The target is glucose-6-phosphate isomerase from a Chloroflexota bacterium, possibly a single domain of it: MTEFEPELIHNNERYKVEDTNFKFFTMSRTLLHPNQSTRGHSHPWPEIYVCTDGEGILILENPDEILDIKKGDLHKISSNRFHKVETIDGIEFHCFFQGVREH

The starting binder is a nanobody (VHH) of 114 residues: QVQLQESGGGLVQAGGSLRLSCAASGSGSIIYGMGWYRQAPGKQREFVAISILISTEYAGSVKGRFTISRDNAKNTVYLQMNSLEPEDTAVYYCNVVLRGRDYWGQGTQVTVSA

Predicted complex (target, then binder):
Amino acid sequence: MTEFEPELIHNNERYKVEDTNFKFFTMSRTLLHPNQSTRGHSHPWPEIYVCTDGEGILILENPDEILDIKKGDLHKISSNRFHKVETIDGIEFHCFFQGVREH
Amino acid sequence: QVQLQESGGGLVQAGGSLRLSCAASGSGSIIYGMGWYRQAPGKQREFVAISILISTEYAGSVKGRFTISRDNAKNTVYLQMNSLEPEDTAVYYCNVVLRGRDYWGQGTQVTVSA
């Protein structure tokens, strides 16, 4: 077993998502394909999004708050806040959250 | 900075149709969201529909009856309202979302008579 290796979570027409689990937090790398959006959802833990390539929008409180997100941007998503990312030309971003992804 | 020009409101009988439009000018960049809210007398402003980059969202009360569309080349959003009911009577406001800011039109009155 290789320590801290990325685990493939999704790989489909919408996006590629890989999680790297550390002891106290997870780094999730998301490559959202052109003309795609993530699934909108909320959860009880906060997250930090960091855009590493491309650009898009971050939709919070669908549809009440829409922010741009581009390379170098950082956004904190509060606990239980709806969030969804959309892109026209593709975007890569990393999500950081405590613990591990729940199923 | 961003100026919105709404049109298409008016008086219509129940079961009828209206088409609202809203043209945005002065944005300088692509508009991330264009949509509609409405406010009836004595009530809070409520969401109707929005066209986001690649998706659309509707309030449950108008889904299936209203259709939102937009022309990005003209920065114009449209709301086709079919099967109108007296409960749809309200001032309809155009909403434009750009770089985390909301811009609002002055509103257009829609009145649906029984």
């Amino acid at each position: 077993m290789t320590e801290f290796e990325p685990e493939l979570i999704h790989n489909n027409e919408r996006y590629k998502v890989e999680d790297t689990n550390f002891k106290f937090f997870t780094m999730s790398r998301t490559l959202l394909h052109p003309n795609q959006s993530t699934r909108g959802h909320s959860h009880p833990w906060p997250e930090i999004y960091v855009c590493t390539d491309g650009e898009g929008i971050l939709i919070l409180e669908n549809p009440d708050e829409i922010l741009d997100i581009k390379k170098g941007d950082l956004h904190k998503i509060s606990s239980n806040r709806f969030h969804k990312v959309e892109t026209i030309d593709g975007i890569e971003f990393h999500c950081f959250f405590q613990g591990v992804r729940e199923h | 900075q961003v100026q919105l020009q709404e049109s298409g409101g008016g008086l219509v009988q129940a079961g009828g149709s209206l088409r609202l439009s809203c043209a945005a000018s002065g944005s300088g960049s692509i508009i991330y969201g264009m949509g509609w809210y409405r406010q009836a007398p004595g009530k809070q402003r409520e969401f109707v529909a929005i066209s986001i980059l690649i998706s659309t969202e509707y309030a449950g009360s108008v889904k299936g009856r209203f259709t939102i569309s937009r022309d990005n080349a003209k920065n114009t959003v449209y709301l086709q309202m079919n099967s109108l009911e007296p409960e749809d009577t309200a001032v309809y406001y155009c909403n434009v979302v750009l770089r985390g800011r909301d811009y609002w039109g002055q509103g257009t009155q829609v009145t649906v008579s029984a």

The site lies mostly on the target's strands. These offer hydrophobic I57, I59 and I66, polar N35, Q36, S37 and T87, and charged D68, K84 and E86, while target loops add P63, D64 and I88. Numbering runs sequentially along each chain, with no antibody scheme.

Structures, and every verdict on whether binding improves, declines or holds, are computed rather than measured. Each step makes substitutions in the running best, initially the starting nanobody, which the calculation cannot place reliably on the target.

Step 1. What does I52→D + L53→V + E57→K do in the binder's CDR2 loop, where the original residues have no established contacts?

Prediction: The variant is expected to bind more weakly and is dropped. Its placement is also uncertain, so contacts cannot explain the loss.

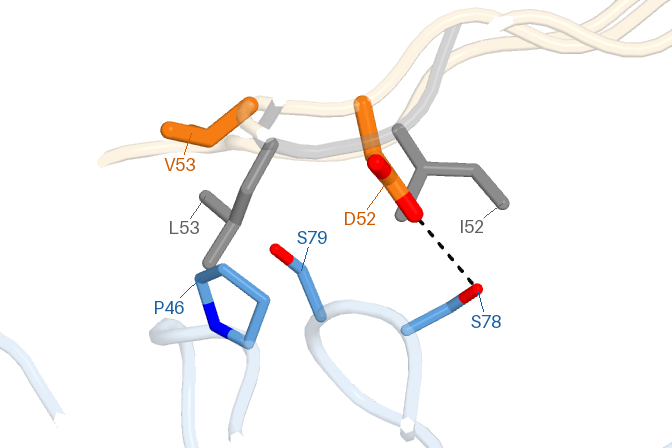
I52→D and L53→V near target P46, S78 and S79, with the old binder laid onto the new pose, old side chains gray, new ones orange and target residues blue. Throughout, dashed lines are the polar contacts of just the one model drawn; only those that persist from model to model count as bonds in the text.

Step 2. How does I54→L fare, moving the branch point of a CDR2 side chain with no known partner?

Prediction: The calculation disfavors it, and I54 stays. No dependable pose emerges to show why.

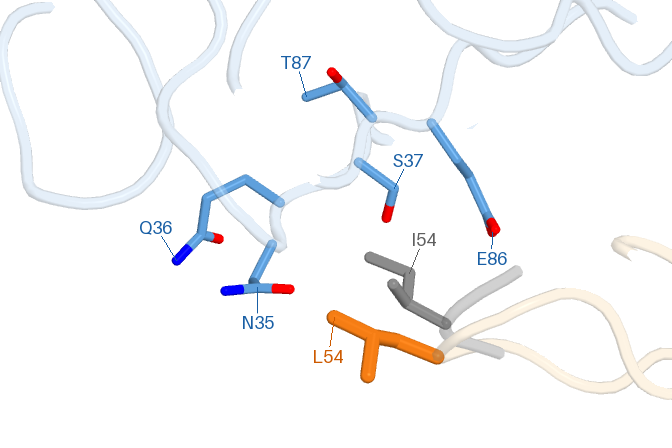
I54→L beside target N35, Q36, S37, E86 and T87.

Step 3. What follows from G33→S + G100→N + D102→P, at CDR1 and CDR3 positions whose contacts are unknown?

Prediction: Modelled binding is weaker, the pose remains unsettled, and the set is discarded. All three substitutions restrict the backbone, which may hinder useful loop shapes.

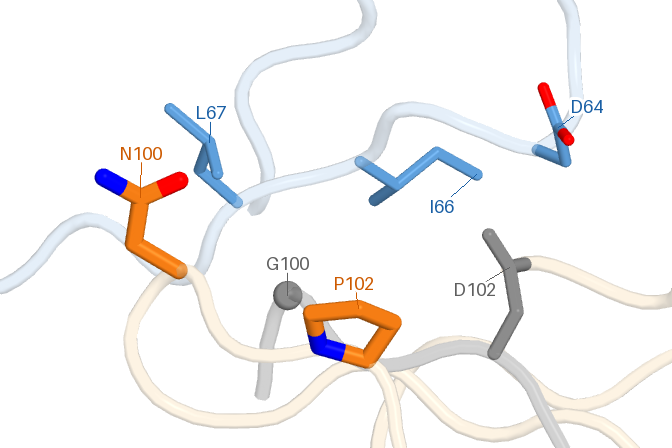
G100→N and D102→P with target D64, I66 and L67.

Step 4. What if S55→T adds a methyl group to a CDR2 serine with no assigned contacts?

Prediction: Threonine is disfavored, so serine remains. Keeping the hydroxyl is apparently not enough, though there is no reliable structure to consult.

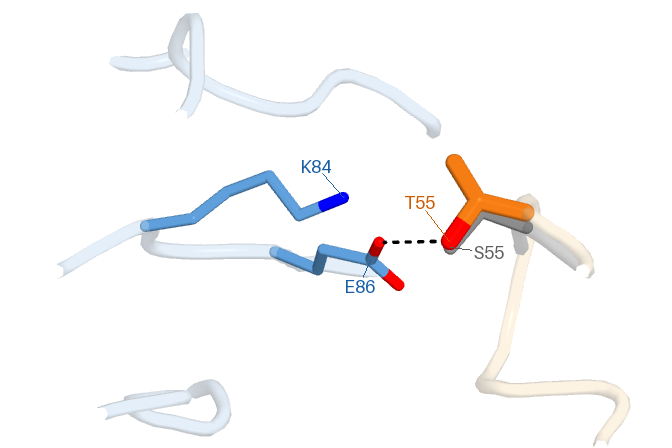
S55→T near target K84 and E86.

Step 5. How does the calculation treat I54→E, which puts a charge in place of the still unlocated isoleucine?

Prediction: It predicts weaker binding, again without a trustworthy pose to explain it. The starting design remains the running best.

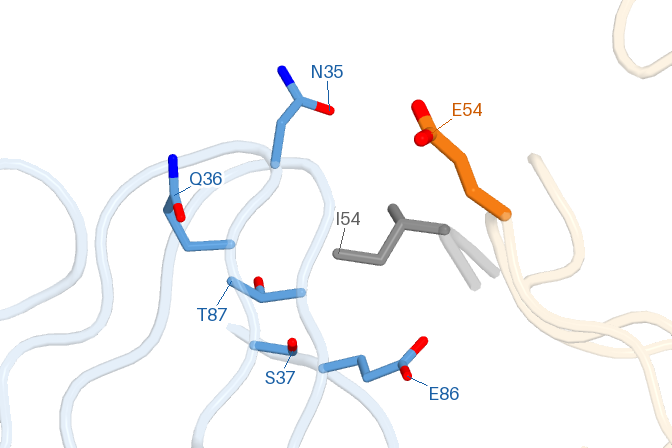
I54→E beside target N35, Q36, S37, E86 and T87.

Step 6. What comes of I52→Y, bringing an aromatic ring to a CDR2 position without defined contacts?

Prediction: The variant is predicted to bind far more tightly and becomes the running best. The nanobody now has a well-defined pose, with Y52 resting against target I59 and I66. Covering these hydrophobic side chains probably anchors the loop.

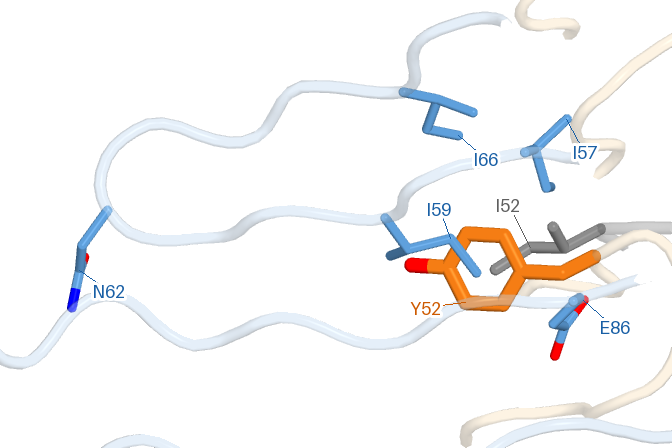
I52→Y among target I57, I59, N62, I66 and E86.

Step 7. Binder S55 hydrogen-bonds to target K84 and E86, with a backbone hydrogen bond to E86 as well. What does S55→Y do?

Prediction: Tyrosine is strongly disfavored and is not kept. The pose becomes uncertain, plausibly because the ring cannot fit where serine makes its short polar contacts.

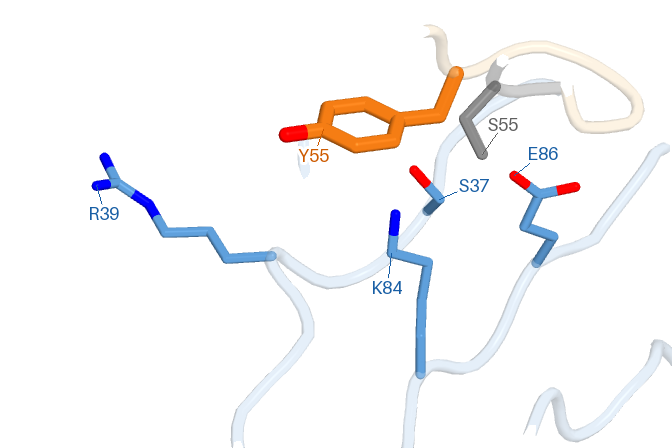
S55→Y near target S37, R39, K84 and E86.

Step 8. Binder I30 grazes target I88, Y32 lies against target I57, I66 and D68 and hydrogen-bonds to the last, and Y52 covers target I59 and I66. How does I30→L + Y32→R + Y52→V fare?

Prediction: Computed binding is much weaker, and the set is dropped. No reliable pose survives. Valine may be too short to replace Y52, but this step cannot separate the three effects.

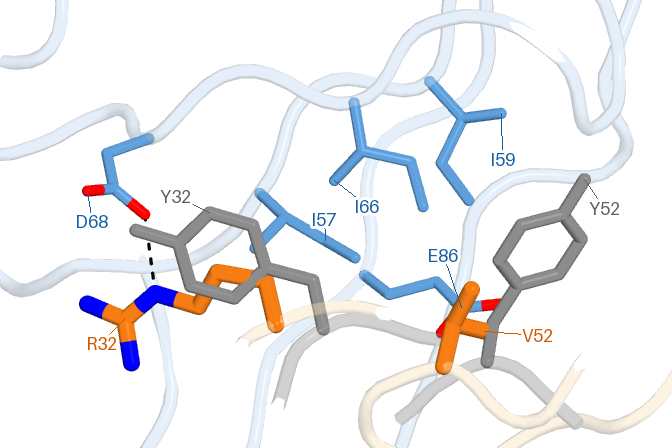
Y32→R and Y52→V with target I57, I59, I66, D68 and E86.

Step 9. Binder M34, in CDR1, makes no lasting contact with the target. What is the effect of M34→A?

Prediction: The calculation favors it, and A34 joins the running best. Alanine makes no lasting contact either, so the benefit may be indirect, perhaps through how CDR1 sits.

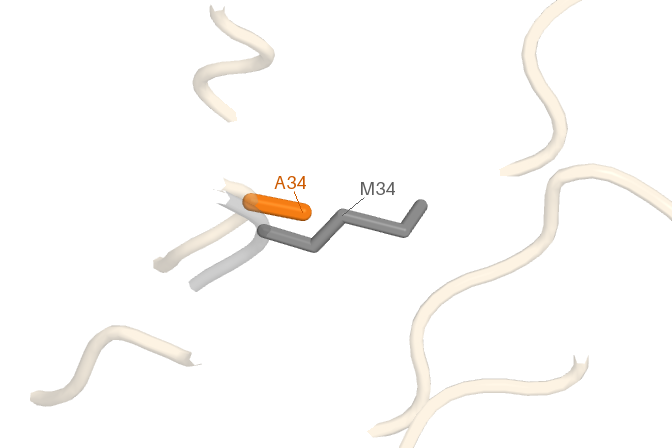
M34→A, with no target residue close enough to be drawn.

Step 10. Binder I54 touches target N35, Q36, S37, E86 and T87 and makes a backbone hydrogen bond to E86, while binder G28 and R101 lack steady partners. What about G28→E + I54→V + R101→Y?

Prediction: Modelled binding is about the same, and the running best stands. V54 keeps all those contacts except target T87, and E28 and Y101 form no stable ones. Binder R99 gains a salt bridge to target D68, without evident net benefit.

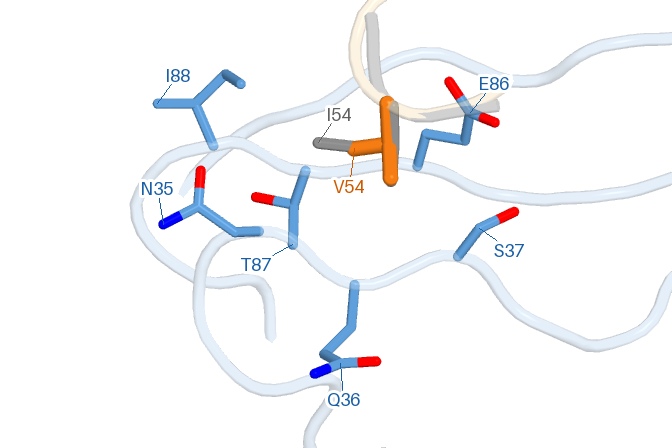
I54→V beside target N35, Q36, S37, E86, T87 and I88.

Step 11. What happens when I54→K replaces the isoleucine nestled against target N35, Q36, S37, E86 and T87?

Prediction: The variant is expected to bind far more weakly and is set aside. It loses its defined pose, suggesting that a long, charged chain suits this spot poorly, even with acidic target E86 nearby.

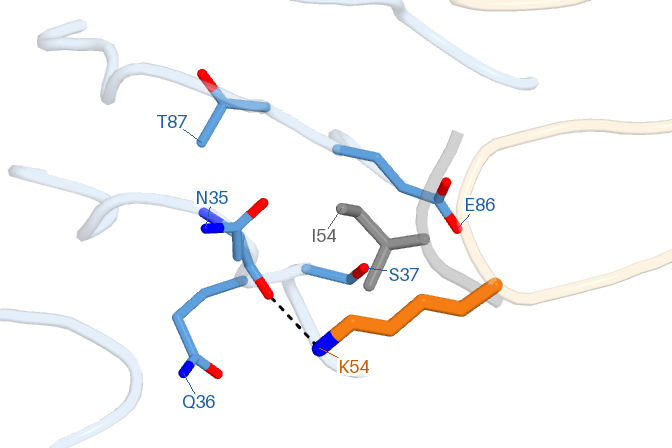
I54→K beside target N35, Q36, S37, E86 and T87.

Step 12. Binder I54 holds those same contacts, G100 brushes target I66, and R101 has no steady partner. What does I54→V + G100→R + R101→Y bring?

Prediction: The calculation finds little difference, so nothing is carried forward. V54 again gives up only target T87, neither R100 nor Y101 engages the target consistently, and binder L53 now meets target E86. Valine seems an adequate stand-in for isoleucine.

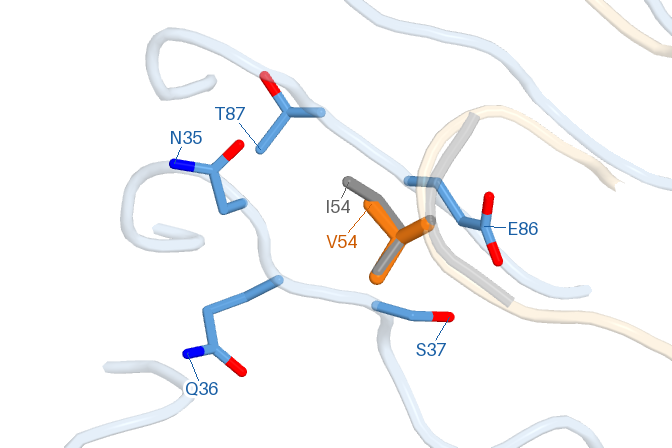
I54→V with target N35, Q36, S37, E86 and T87.

Step 13. Binder Y52 rests on target I59 and I66. How does Y52→L compare?

Prediction: Predicted binding is essentially unchanged, and Y52 stays. Leucine covers the same pair, while binder L53 gains contact with target E86 and binder E57 touches and hydrogen-bonds to target N62. A ring thus appears unnecessary. Since the original isoleucine is hydrophobic too, shape probably matters: leucine and tyrosine both branch farther from the backbone.

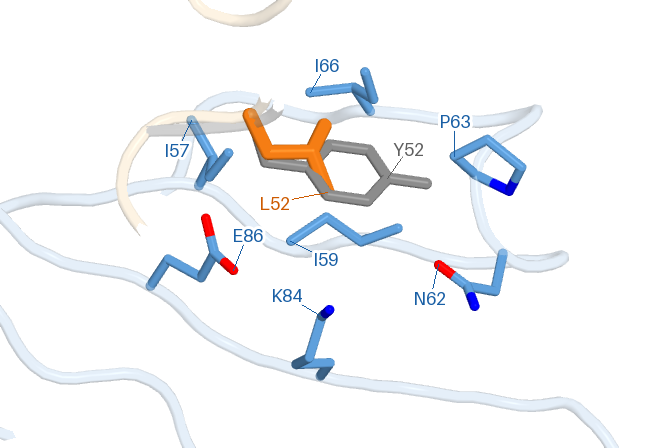
Y52→L among target I57, I59, N62, P63, I66, K84 and E86.

Step 14. Binder I54 sits against target N35 to S37, E86 and T87, whereas binder R101 and D102 have no persistent contacts. What results from I54→V + R101→Y + D102→G?

Prediction: This variant is predicted to bind more tightly, and all three substitutions enter the running best. V54 keeps the backbone hydrogen bond and loses only target T87, while Y101 and G102 remain unengaged, so contacts do not explain the gain. Comparison with steps 10 and 12 points toward D102→G, perhaps through CDR3 flexibility or charge, but does not isolate it.

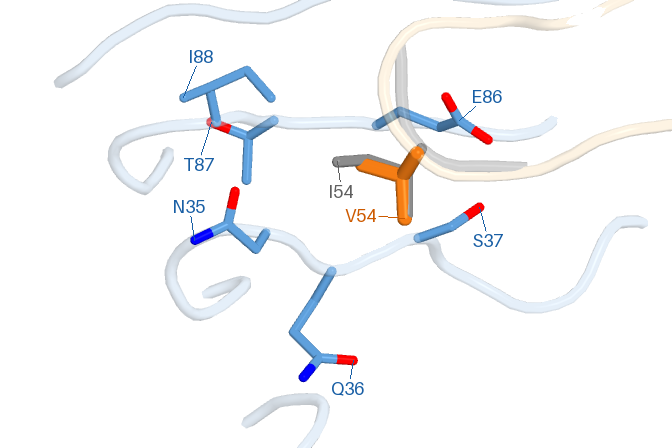
I54→V near target N35, Q36, S37, E86, T87 and I88.

Step 15. Binder Y32 lies across target I57, I66 and D68. What does Y32→R do by itself?

Prediction: Computed binding holds roughly level, and Y32 is retained. Arginine still contacts both target isoleucines and forms a salt bridge with D68, which may compensate for the lost ring. This makes it a less likely cause of the decline in step 8.

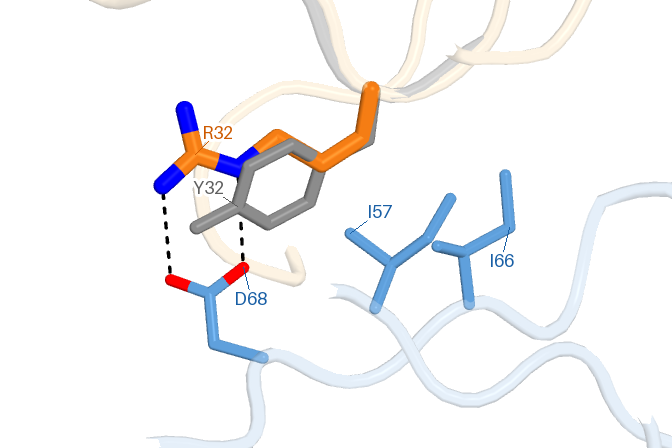
Y32→R against target I57, I66 and D68.

Step 16. Binder S55 hydrogen-bonds to target K84 and E86, including a backbone bond to E86. What follows from S55→P?

Prediction: The calculation heavily disfavors proline, and S55 stays. The binder can no longer be placed reliably. Proline lacks both a hydroxyl and a backbone NH, and together with the threonine and tyrosine results this suggests a need for small size as well as hydrogen bonding.

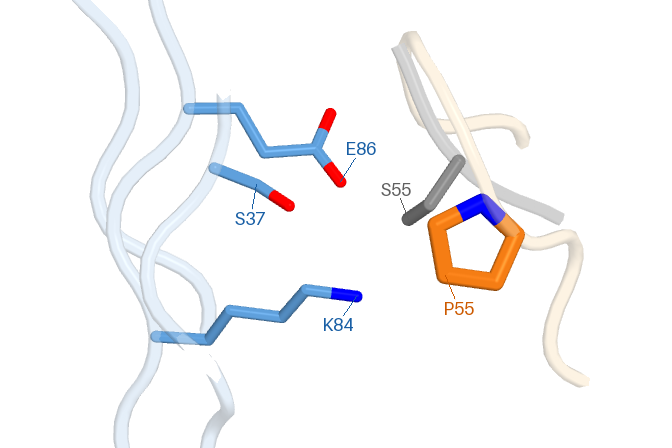
S55→P near target S37, K84 and E86.

Step 17. Binder Y32 contacts target I57, I66 and D68, G33 skims target I66, and V54 adjoins target N35 to S37 and E86. How does Y32→F + G33→A + V54→Y turn out?

Prediction: Much weaker binding is predicted, and the set is rejected. The pose is again uncertain. Crowding by Y54 would fit the other results at that position, though the CDR1 substitutions may contribute.

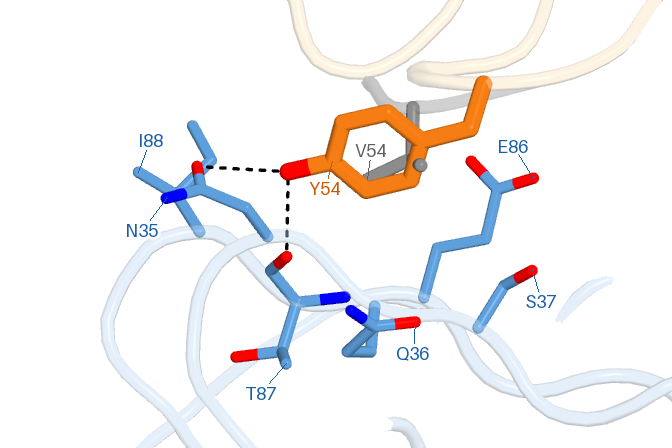
V54→Y beside target N35, Q36, S37, E86, T87 and I88.

Step 18. Binder E57 forms a salt bridge with target K84. What is the effect of E57→P?

Prediction: It is strongly disfavored, leaving the running best unchanged. P57 has no stable target contact. Binder Y37 also loses its hydrogen bond to target D64, and Y52 its packing and hydrogen bond with target P63. Beyond removing the charge pair, proline may therefore distort the end of CDR2.

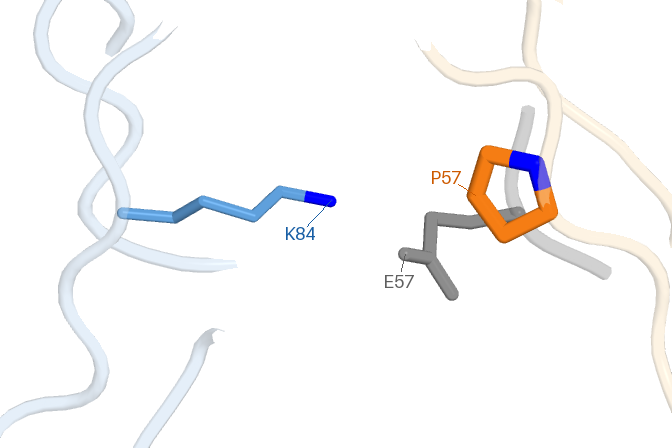
E57→P near target K84.

Step 19. Binder Y52 contacts target I59, P63 and I66, V54 meets target N35 to S37 and E86, and S55 bonds to target K84 and E86. What does Y52→R + V54→Y + S55→K do?

Prediction: The variant is expected to bind far more weakly and is not adopted. The pose shifts, with R52 touching target I59 and pairing with E86, but close to the like charge of target K84. Y54 only hydrogen-bonds to the backbone of target N35, and K55 finds no steady partner. Binder Y32 trades target I66 and D68 for E55 and G56, and binder Y37 loses its bond to target D64. Together the substitutions probably spoil the close fit of CDR2.

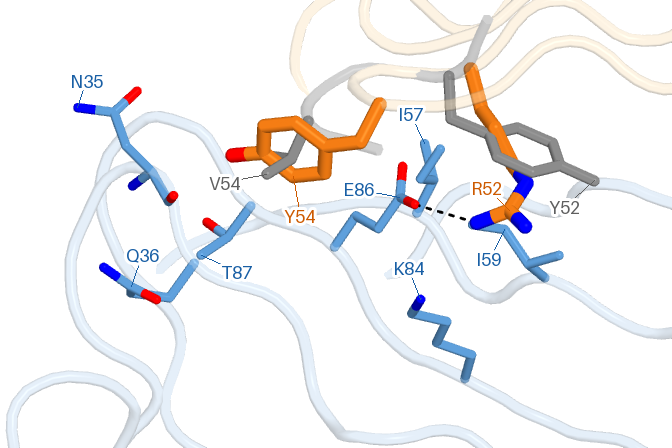
Y52→R and V54→Y with target N35, Q36, I57, I59, K84, E86 and T87.

The best design overall comes from step 14. It carries M34→A + I52→Y + I54→V + R101→Y + D102→G, has a confidently modelled interface, and is predicted to bind far more tightly than the start.

Its sequence is: QVQLQESGGGLVQAGGSLRLSCAASGSGSIIYGAGWYRQAPGKQREFVAISYLVSTEYAGSVKGRFTISRDNAKNTVYLQMNSLEPEDTAVYYCNVVLRGYGYWGQGTQVTVSA

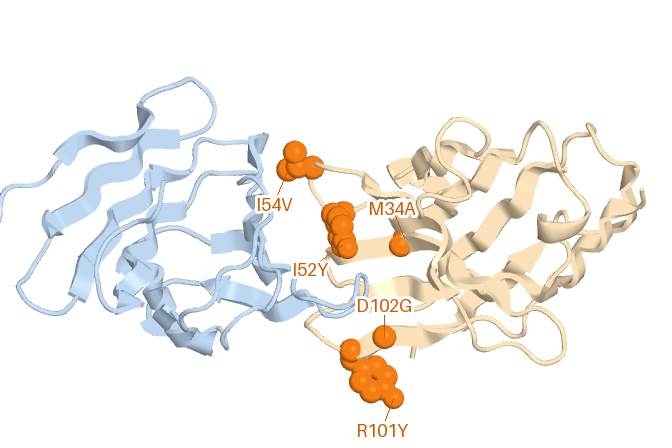
The final complex, with the target pale blue, the binder pale orange and side chains that differ from the start as orange spheres.

Against this target, the predictions favor an interface built around CDR2. Binder position 52 needs a side chain that covers target I59 and I66: leucine serves, as does tyrosine, which also hydrogen-bonds to the backbone of target P63. Position 54 suits a compact, beta-branched isoleucine or valine. Serine at 55 bonds to target K84 and E86, and glutamate at 57 pairs with K84. Binder residues 53 to 55 all make backbone hydrogen bonds to target E86, and L53 also lies against target I57 and I88.

Around that core, tyrosine or arginine at binder position 32 spans target I57, I66 and D68. Binder I50 and framework F47 meet target P63, framework Y37 bonds to target D64, and binder V97 touches target D64 and I66. The calculation also favors A34 and, as part of a combination, G102, although neither has a steady target contact.

The predictions argue against threonine, tyrosine or proline at binder position 55, leucine or charged residues at 54, and proline at 57. Tyrosine at 54, lysine at 55, and valine or a charge at 52 also look unpromising, though these appear only alongside other substitutions.